# Substitutions in a minibinder against a Pantoea DUF1795 protein

The binder covers a β-sheet surface and part of a neighbouring helix on its target, a DUF1795 domain-containing protein from Pantoea. The third strand of the 64-residue binder pairs with a target strand through backbone hydrogen bonds, while its helix lies across a mixture of nonpolar and polar side chains. All structures and effects on binding described here are computed predictions, not measurements.

Target sequence: MNNTLLCVEGTLHFNEDVRTQYINIVMFKTGQQITINRSPIAAGRTLAEDISQQINNAEKILNNFKLIEMEEINNGDTFTDSIKVIYTFSPGPGTANRLWQVSYACQISEDKIINFTSVYPDEVSMENEINRLHHCVTNFKMNKI

Starting binder sequence: HKKGIQVLASGKIDGEDVYLDIFIPTKDKNLNFLIALIQEEHKKAFSKYKIDETVVFDIEVIDH

Backbone model:
């Protein structure tokens, strides 16, 4: 039954079935944000295949999309595989500026990815702040029982 | 009946619990492509708070 959601104060009720997704947003005092979300990956599919398909889809949907970088990252034992993706796009058809999006897609199990994403207003902002995202990803530790 | 995503944000600012309910009208339901939009709306919704330390928000995204 997907028509309810527990929150801290109580329970939300919907007149319809809903799909919910849990994410975190980390907001730093500089105004930079890191978004953490989870996504599925089909069993037996490689992370590289999944990310390549997501890039192909982004090219169809995002305005003026351009892939800048795609790089496999070695995070030791924490993740099965990790891929860093940098791309740019225009936030709307009437906008001249480009946003820079950096995502680390990190496979935590055969069927689950955790994504760490920051969006920057320009290339200089990205270059100044990207190490913060990188350090958060590379210092991520799985919970122990 | 509006099409879009509902973003339920909760966090702690200066020891005080803060909760926001943000609706983003959109026909695109792919969260990976909406992250920039979600971050922009989240920043606007919390712009009235003075955030002088790192804050972590728990967010439920509801696809209607």
């Amino acid at each position: 039954m997907n028509n309810t959601l527990l929150c801290v104060e109580g329970t939300l009720h919907f007149n319809e079935d809903v799909r919910t997704q849990y994410i975190n947003i980390v907001m730093f005092k500089t105004g930079q944000q890191i978004t953490i979300n989870r996504s599925p990956i089909a069993a037996g599919r490689t992370l590289a295949e999944d990310i390549s398909q997501q890039i192909n889809n982004a090219e169809k949907i995002l305005n003026n999309f351009k892939l800048i970088e795609m790089e496999e990252i070695n995070n030791g034992d924490t993740f099965t595989d990790s891929i860093k993706v940098i791309y740019t796009f225009s936030p709307g058809p009437g906008t001249a500026n480009r946003l820079w999006q950096v995502s680390y897609a990190c496979q935590i199990s055969e069927d689950k990815i955790i994504n760490f994403t920051s969006v920057y207003p320009d290339e200089v902002s990205m270059e100044n702040e990207i190490n913060r995202l990188h350090h958060c990803v590379t210092n991520f530790k799985m919970n122990k029982i | 009946h509006k099409k879009g995503i509902q973003v339920l944000a909760s966090g702690k600012i200066d020891g005080e619990d803060v909760y926001l309910d943000i609706f983003i009208p959109t026909k695109d339901k792919n969260l990976n492509f909406l992250i920039a939009l979600i971050q922009e709306e989240h920043k606007k919704a919390f712009s009235k708070y003075k955030i002088d330390e790192t804050v972590v928000f728990d967010i439920e995204v509801i696809d209607h």

Each trial makes one substitution in the parent, the best design up to that point, and is compared with it.

## 1. A36R

Ala36, in the binder's helix, rests against target Phe89 and Val119. With A36R, the binder is predicted to bind worse, and the parent is kept. The variant cannot be placed reliably on the target, plausibly because a charged group is poorly accommodated among these nonpolar residues.

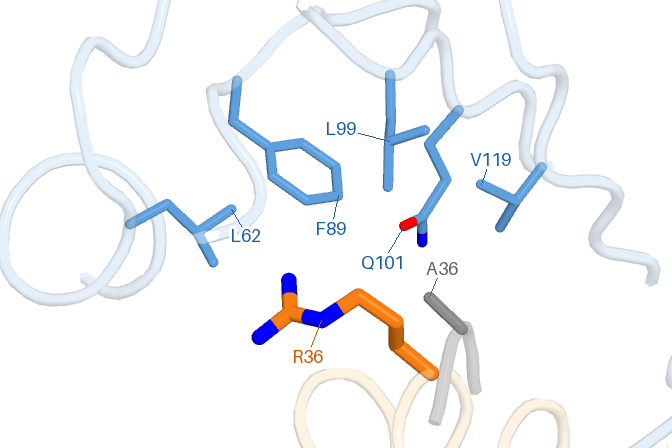
A36R, with the old side chain in gray, the new one in orange, and target Leu62, Phe89, Leu99, Gln101 and Val119 in blue. Each close-up shows one of several predicted models, with close polar atoms joined by dashes; the description keeps to bonds found in a majority of the models.

## 2. I59A

Ile59, in the binder's third strand, pairs with the backbone of target Ile23 and packs against Ile23 and Ile25. In the I59A variant, the predicted hold on the target is stronger, and it becomes the parent. Alanine keeps both interactions with Ile23 but no longer reaches Ile25. Binder Gln39 gains a backbone hydrogen bond to target Gln33, while binder Phe57 leaves target Met27. The smaller side chain may let the strand and helix settle more comfortably.

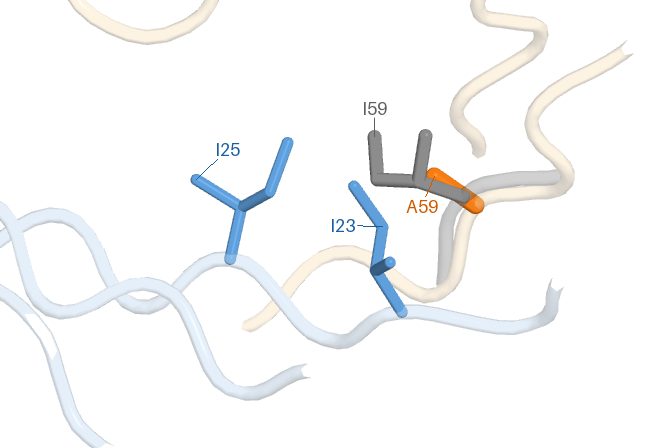
I59A beside target Ile23 and Ile25.

## 3. I38R

Ile38, in the binder's helix, only grazes target Ile25. The I38R variant's modelled grip is far looser than the parent's, and it is set aside. No reliable bound arrangement emerges. Since little direct contact is at stake, arginine may disturb the binder's own packing or bring charge into a nonpolar space.

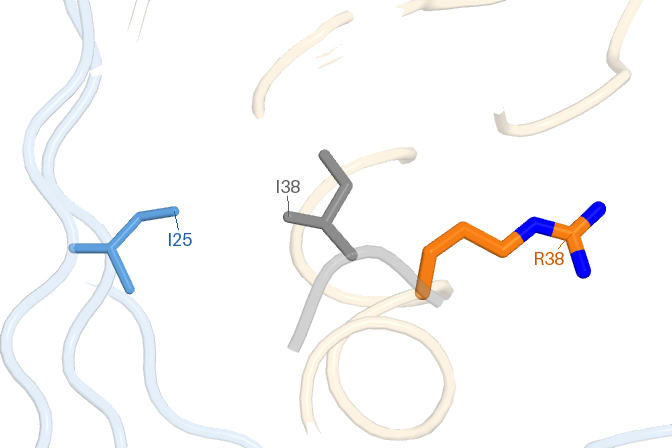
I38R near target Ile25.

## 4. D63F

Asp63, near the end of the binder's third strand, meets target Arg19 through a backbone hydrogen bond, packing and a salt bridge. With D63F, predicted binding is far better, and the substitution is carried forward. Phenylalanine gives up the salt bridge, keeps the other interactions and adds packing against target Thr20. Binder Lys29 and Asn32 gain backbone hydrogen bonds to target Arg19 and Gln101, respectively, although binder His42 loses its bond to target Gln33. A broad aromatic face is probably worth more here than an ion pair, which must compete with water.

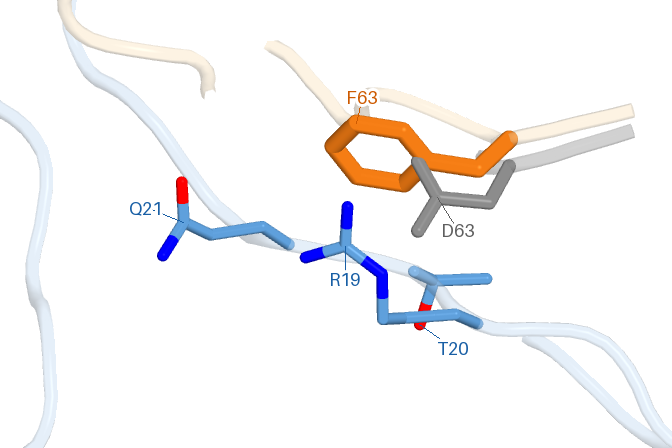
D63F beside target Arg19, Thr20 and Gln21.

## 5. K43F

Lys43, in the binder's helix, makes marginal contact with target Met27 and Gln33. In the K43F variant, the computed hold is essentially unchanged, so the parent stays. The ring lies against target Gly31, which has no side chain and may offer too little surface to matter.

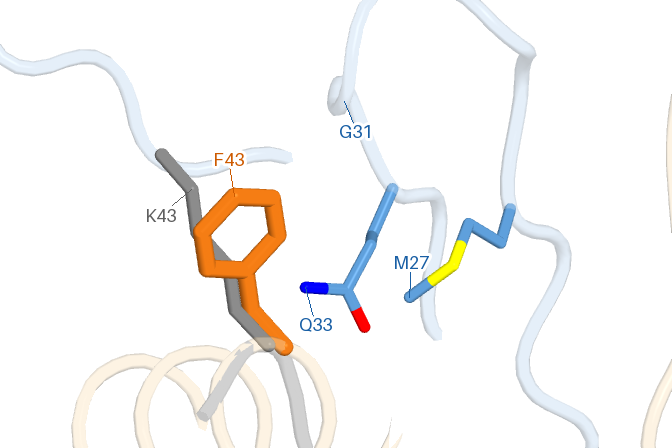
K43F with target Met27, Gly31 and Gln33.

## 6. F63S

Binder Phe63 packs against target Arg19 and Thr20. The F63S variant's predicted grip is far looser, and phenylalanine is retained. Serine preserves the backbone bond and packing with Arg19 but loses Thr20, and binder Asn30 loses a hydrogen bond to target Gln54. A small polar group apparently cannot replace the ring, even with strand pairing intact.

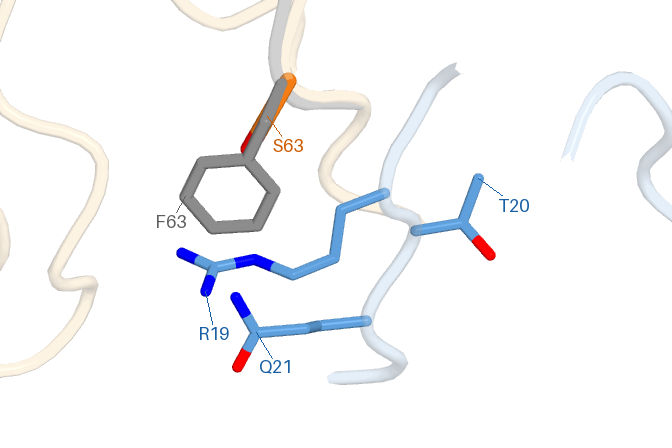
F63S beside target Arg19, Thr20 and Gln21.

## 7. F63M

Methionine replaces the same binder ring, which contacts target Arg19 and Thr20. With F63M, the binder is expected to bind worse, and the parent is kept. Methionine holds on to Arg19 but not Thr20. The penalty is smaller than for serine, suggesting that nonpolar bulk helps but a flat, rigid ring fits better.

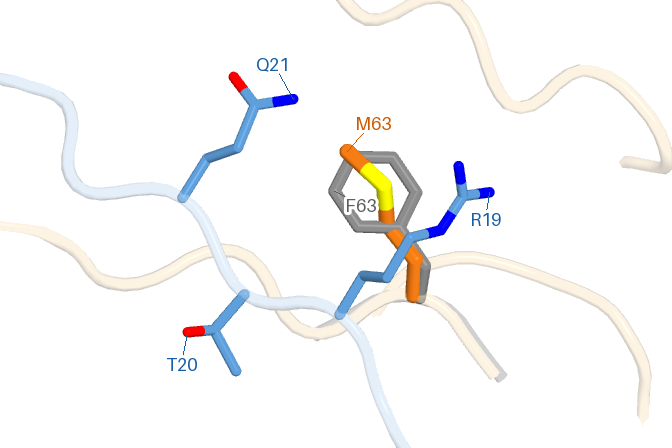
F63M beside target Arg19, Thr20 and Gln21.

## 8. D28E

Asp28, in a binder loop, lies just within reach of target Ile61. In the D28E variant, the modelled hold is stronger, making it the new parent. Glutamate's contact with Ile61 is equally faint. Binder His42 regains its hydrogen bond to target Gln33 and binder Phe57 returns to target Met27, while other contacts lapse, including that of binder Phe63 with target Thr20. These mixed changes do not clearly explain the gain.

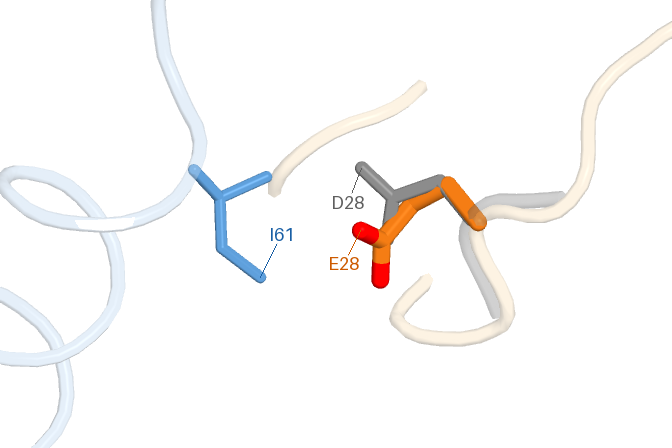
D28E near target Ile61.

## 9. F63Y

In this parent, binder Phe63 lies against target Arg19 and Gln21. The F63Y variant's predicted grip is neither tighter nor looser, and it is not adopted. Tyrosine keeps this packing and adds a hydrogen bond to Gln21. The shared ring probably supplies the benefit, with the new bond merely replacing one to water.

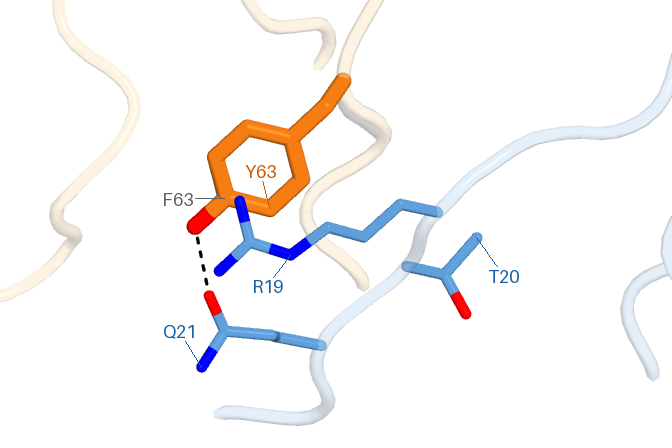
F63Y beside target Arg19, Thr20 and Gln21.

## 10. E28L

Binder Glu28 brushes target Ile61. With E28L, the binder is predicted to bind about as well as before, and glutamate stays. Leucine also scarcely reaches Ile61, so its nonpolar surface seems to go unused. The result suggests that negative charge is not required here.

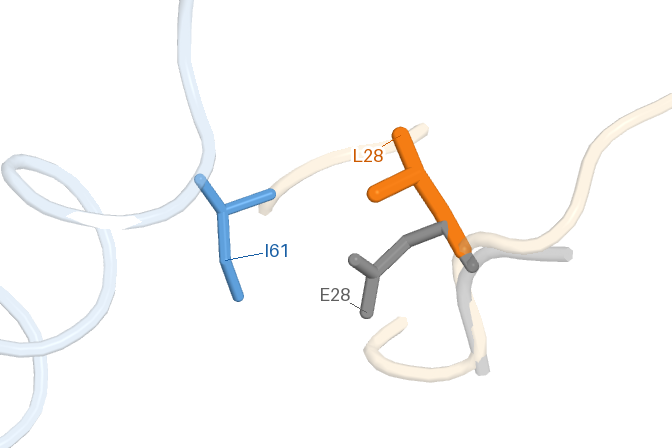
E28L near target Ile61.

## 11. V61A

Val61, in the binder's third strand, pairs with the backbone of target Gln21 and contacts target Ile23. In the V61A variant, the computed hold is about the same, and the parent is retained. Alanine loses the Ile23 contact but keeps the backbone bond, which appears to be this position's main contribution.

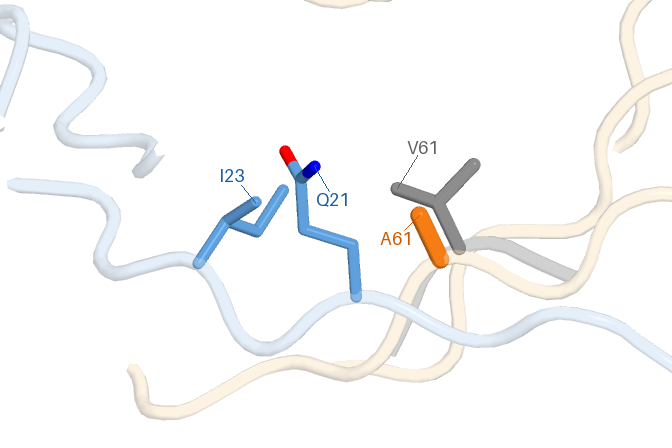
V61A with target Gln21 and Ile23.

## 12. I62V

Binder Ile62, on the opposite face of that strand, sits against target Leu5, Phe14, Val18 and Thr20. The I62V variant's modelled grip is comparable to the parent's, so isoleucine stays. Valine loses only Leu5, and the remaining packing seems sufficient.

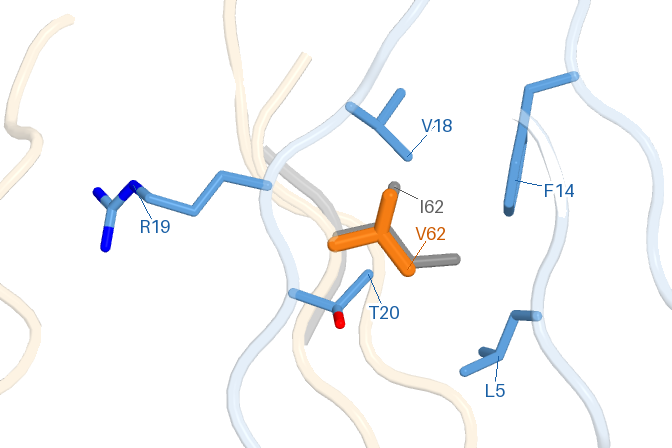
I62V among target Leu5, Phe14, Val18, Arg19 and Thr20.

## 13. A36M

Binder Ala36 faces target Phe89 and Val119. With A36M, predicted binding ends up much as before, and alanine is kept. Methionine maintains both contacts and extends to target Leu99. The site thus appears to have room for a long side chain, pointing to charge as arginine's likely problem in trial 1.

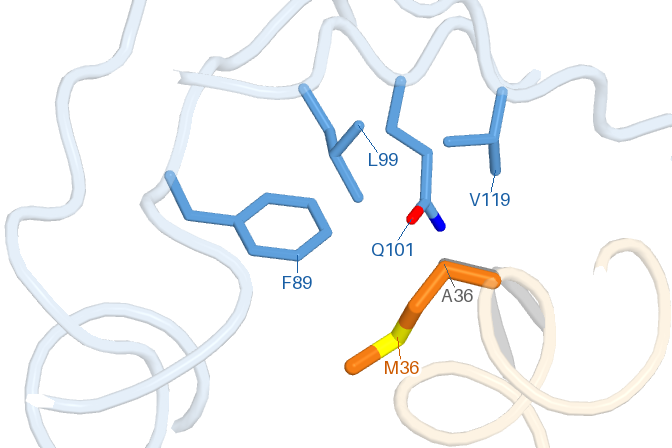
A36M with target Phe89, Leu99, Gln101 and Val119.

## 14. L31M

Leu31, early in the binder's helix, contacts target Gln21 and Asn37. In the L31M variant, the expected hold is essentially unchanged, and the parent stands. Methionine keeps both partners and reaches target Ile23, but the cost of ordering a more flexible side chain may offset this.

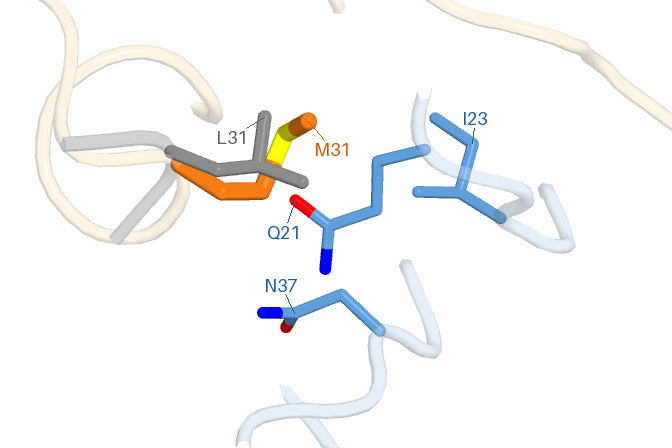
L31M with target Gln21, Ile23 and Asn37.

## 15. F46L

Phe46, late in the binder's helix, packs against target Met27. The F46L variant's predicted grip is tighter, and it becomes the parent. Leucine itself hardly meets Met27. Binder Lys43 and Val55 now pack against that target residue, binder Ile51 and Phe57 no longer do, and binder Gln39 recovers its backbone hydrogen bond to target Gln33. Removing the ring may allow a better fit around the target methionine.

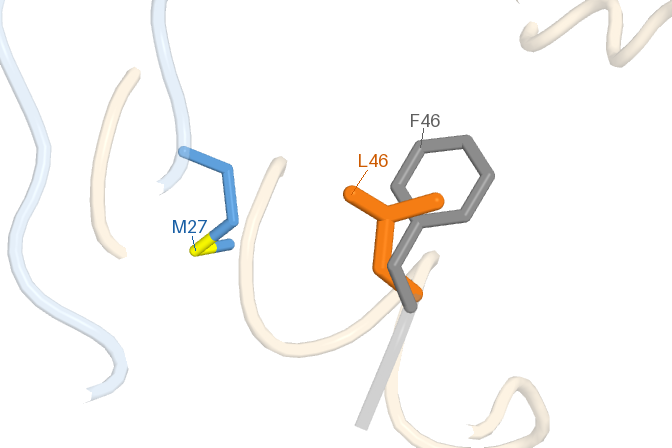
F46L near target Met27.

## 16. F63Y

Tyrosine is now tested in the parent carrying Leu46, where binder Phe63 still contacts target Arg19 and Gln21. With F63Y, computed binding is about the same, so phenylalanine remains. The added hydrogen bond to Gln21 appears again, supporting the inference that the hydroxyl is tolerated but adds little.

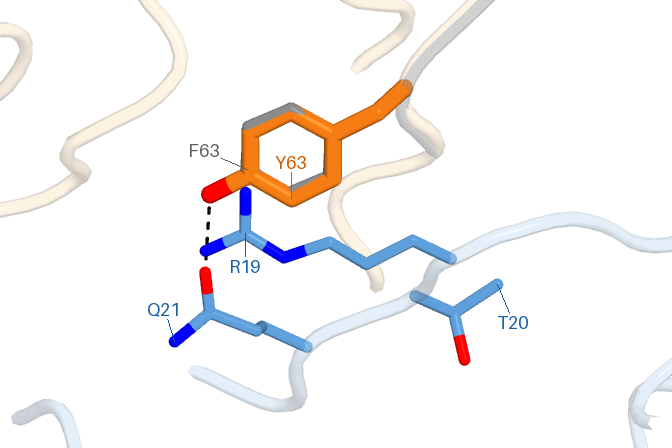
F63Y beside target Arg19, Thr20 and Gln21.

## 17. F33L

Phe33, in the binder's helix, meets Asn57, Ala58 and Ile61 of the target's helix. In the F33L variant, the predicted hold is much the same, and the parent is kept. Leucine trades Asn57 for target Leu62, suggesting that this patch accepts aliphatic and aromatic groups alike.

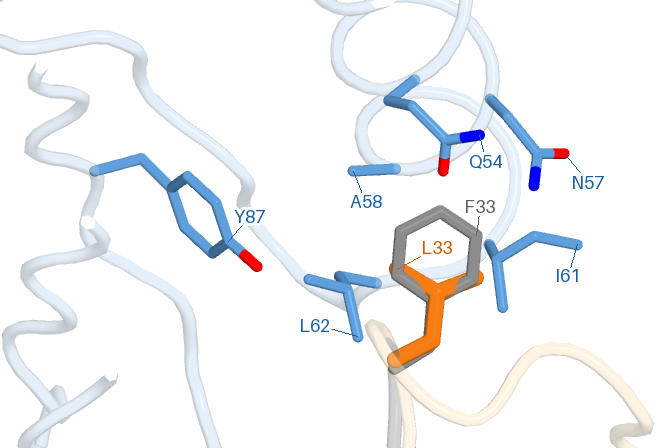
F33L with target Gln54, Asn57, Ala58, Ile61, Leu62 and Tyr87.

## 18. V55L

Val55, in the binder's third strand, both pairs with the backbone of target Met27 and packs against it. The V55L variant's modelled grip is no tighter or looser, and valine stays. Leucine keeps the backbone bond but loses the packing, while binder Leu46 gains contact with target Met27, perhaps compensating.

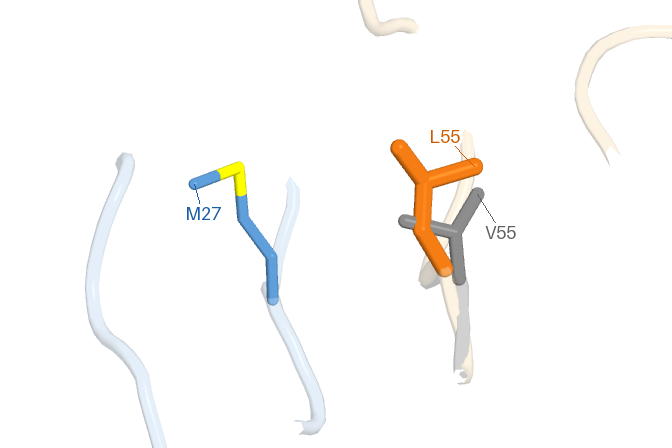
V55L beside target Met27.

## The best design and what the target favors

The best design carries D28E/F46L/I59A/D63F. It is predicted to bind far better than the starting design, and its interface is modelled with confidence.

Final binder sequence: HKKGIQVLASGKIDGEDVYLDIFIPTKEKNLNFLIALIQEEHKKALSKYKIDETVVFDAEVIFH

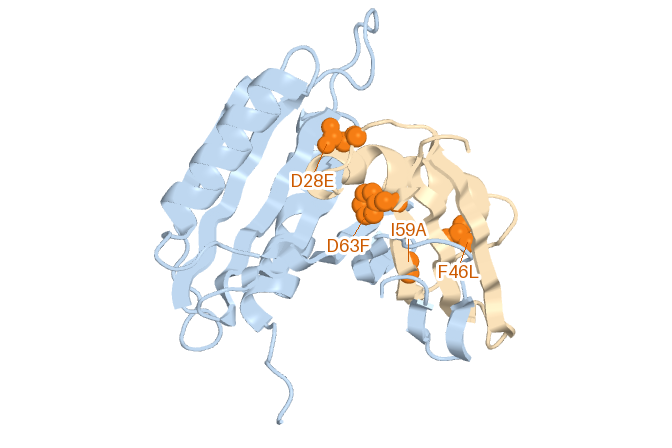
The final complex, with the target in pale blue, the binder in pale orange and the side chains of D28E/F46L/I59A/D63F as orange spheres.

The predictions favor a binder that extends the target's sheet. Binder positions 55, 57, 59, 61 and 63 pair through their backbones with target Met27, Ile25, Ile23, Gln21 and Arg19, respectively. In the binder's helix, Leu31, Phe33, Ile35 and Ala36 provide packing, while Asn32, Gln39 and His42 form hydrogen bonds to target Asn37, Thr35 and Gln33, although no trial varies these polar residues.

The clearest preference is for an aromatic ring, phenylalanine or tyrosine, at binder position 63. Methionine there is predicted to bind worse, and serine or aspartate far worse. The predictions also favor less bulk at binder positions 59 and 46, with alanine and leucine respectively, and glutamate over aspartate at 28, where leucine does about as well as glutamate. Binder positions 31, 33, 36, 43, 55, 61 and 62 accept the nonpolar alternatives tried without a predicted gain, even where contacts are added. Arginine is best avoided at binder positions 36 and 38, where the helix lies near nonpolar target residues.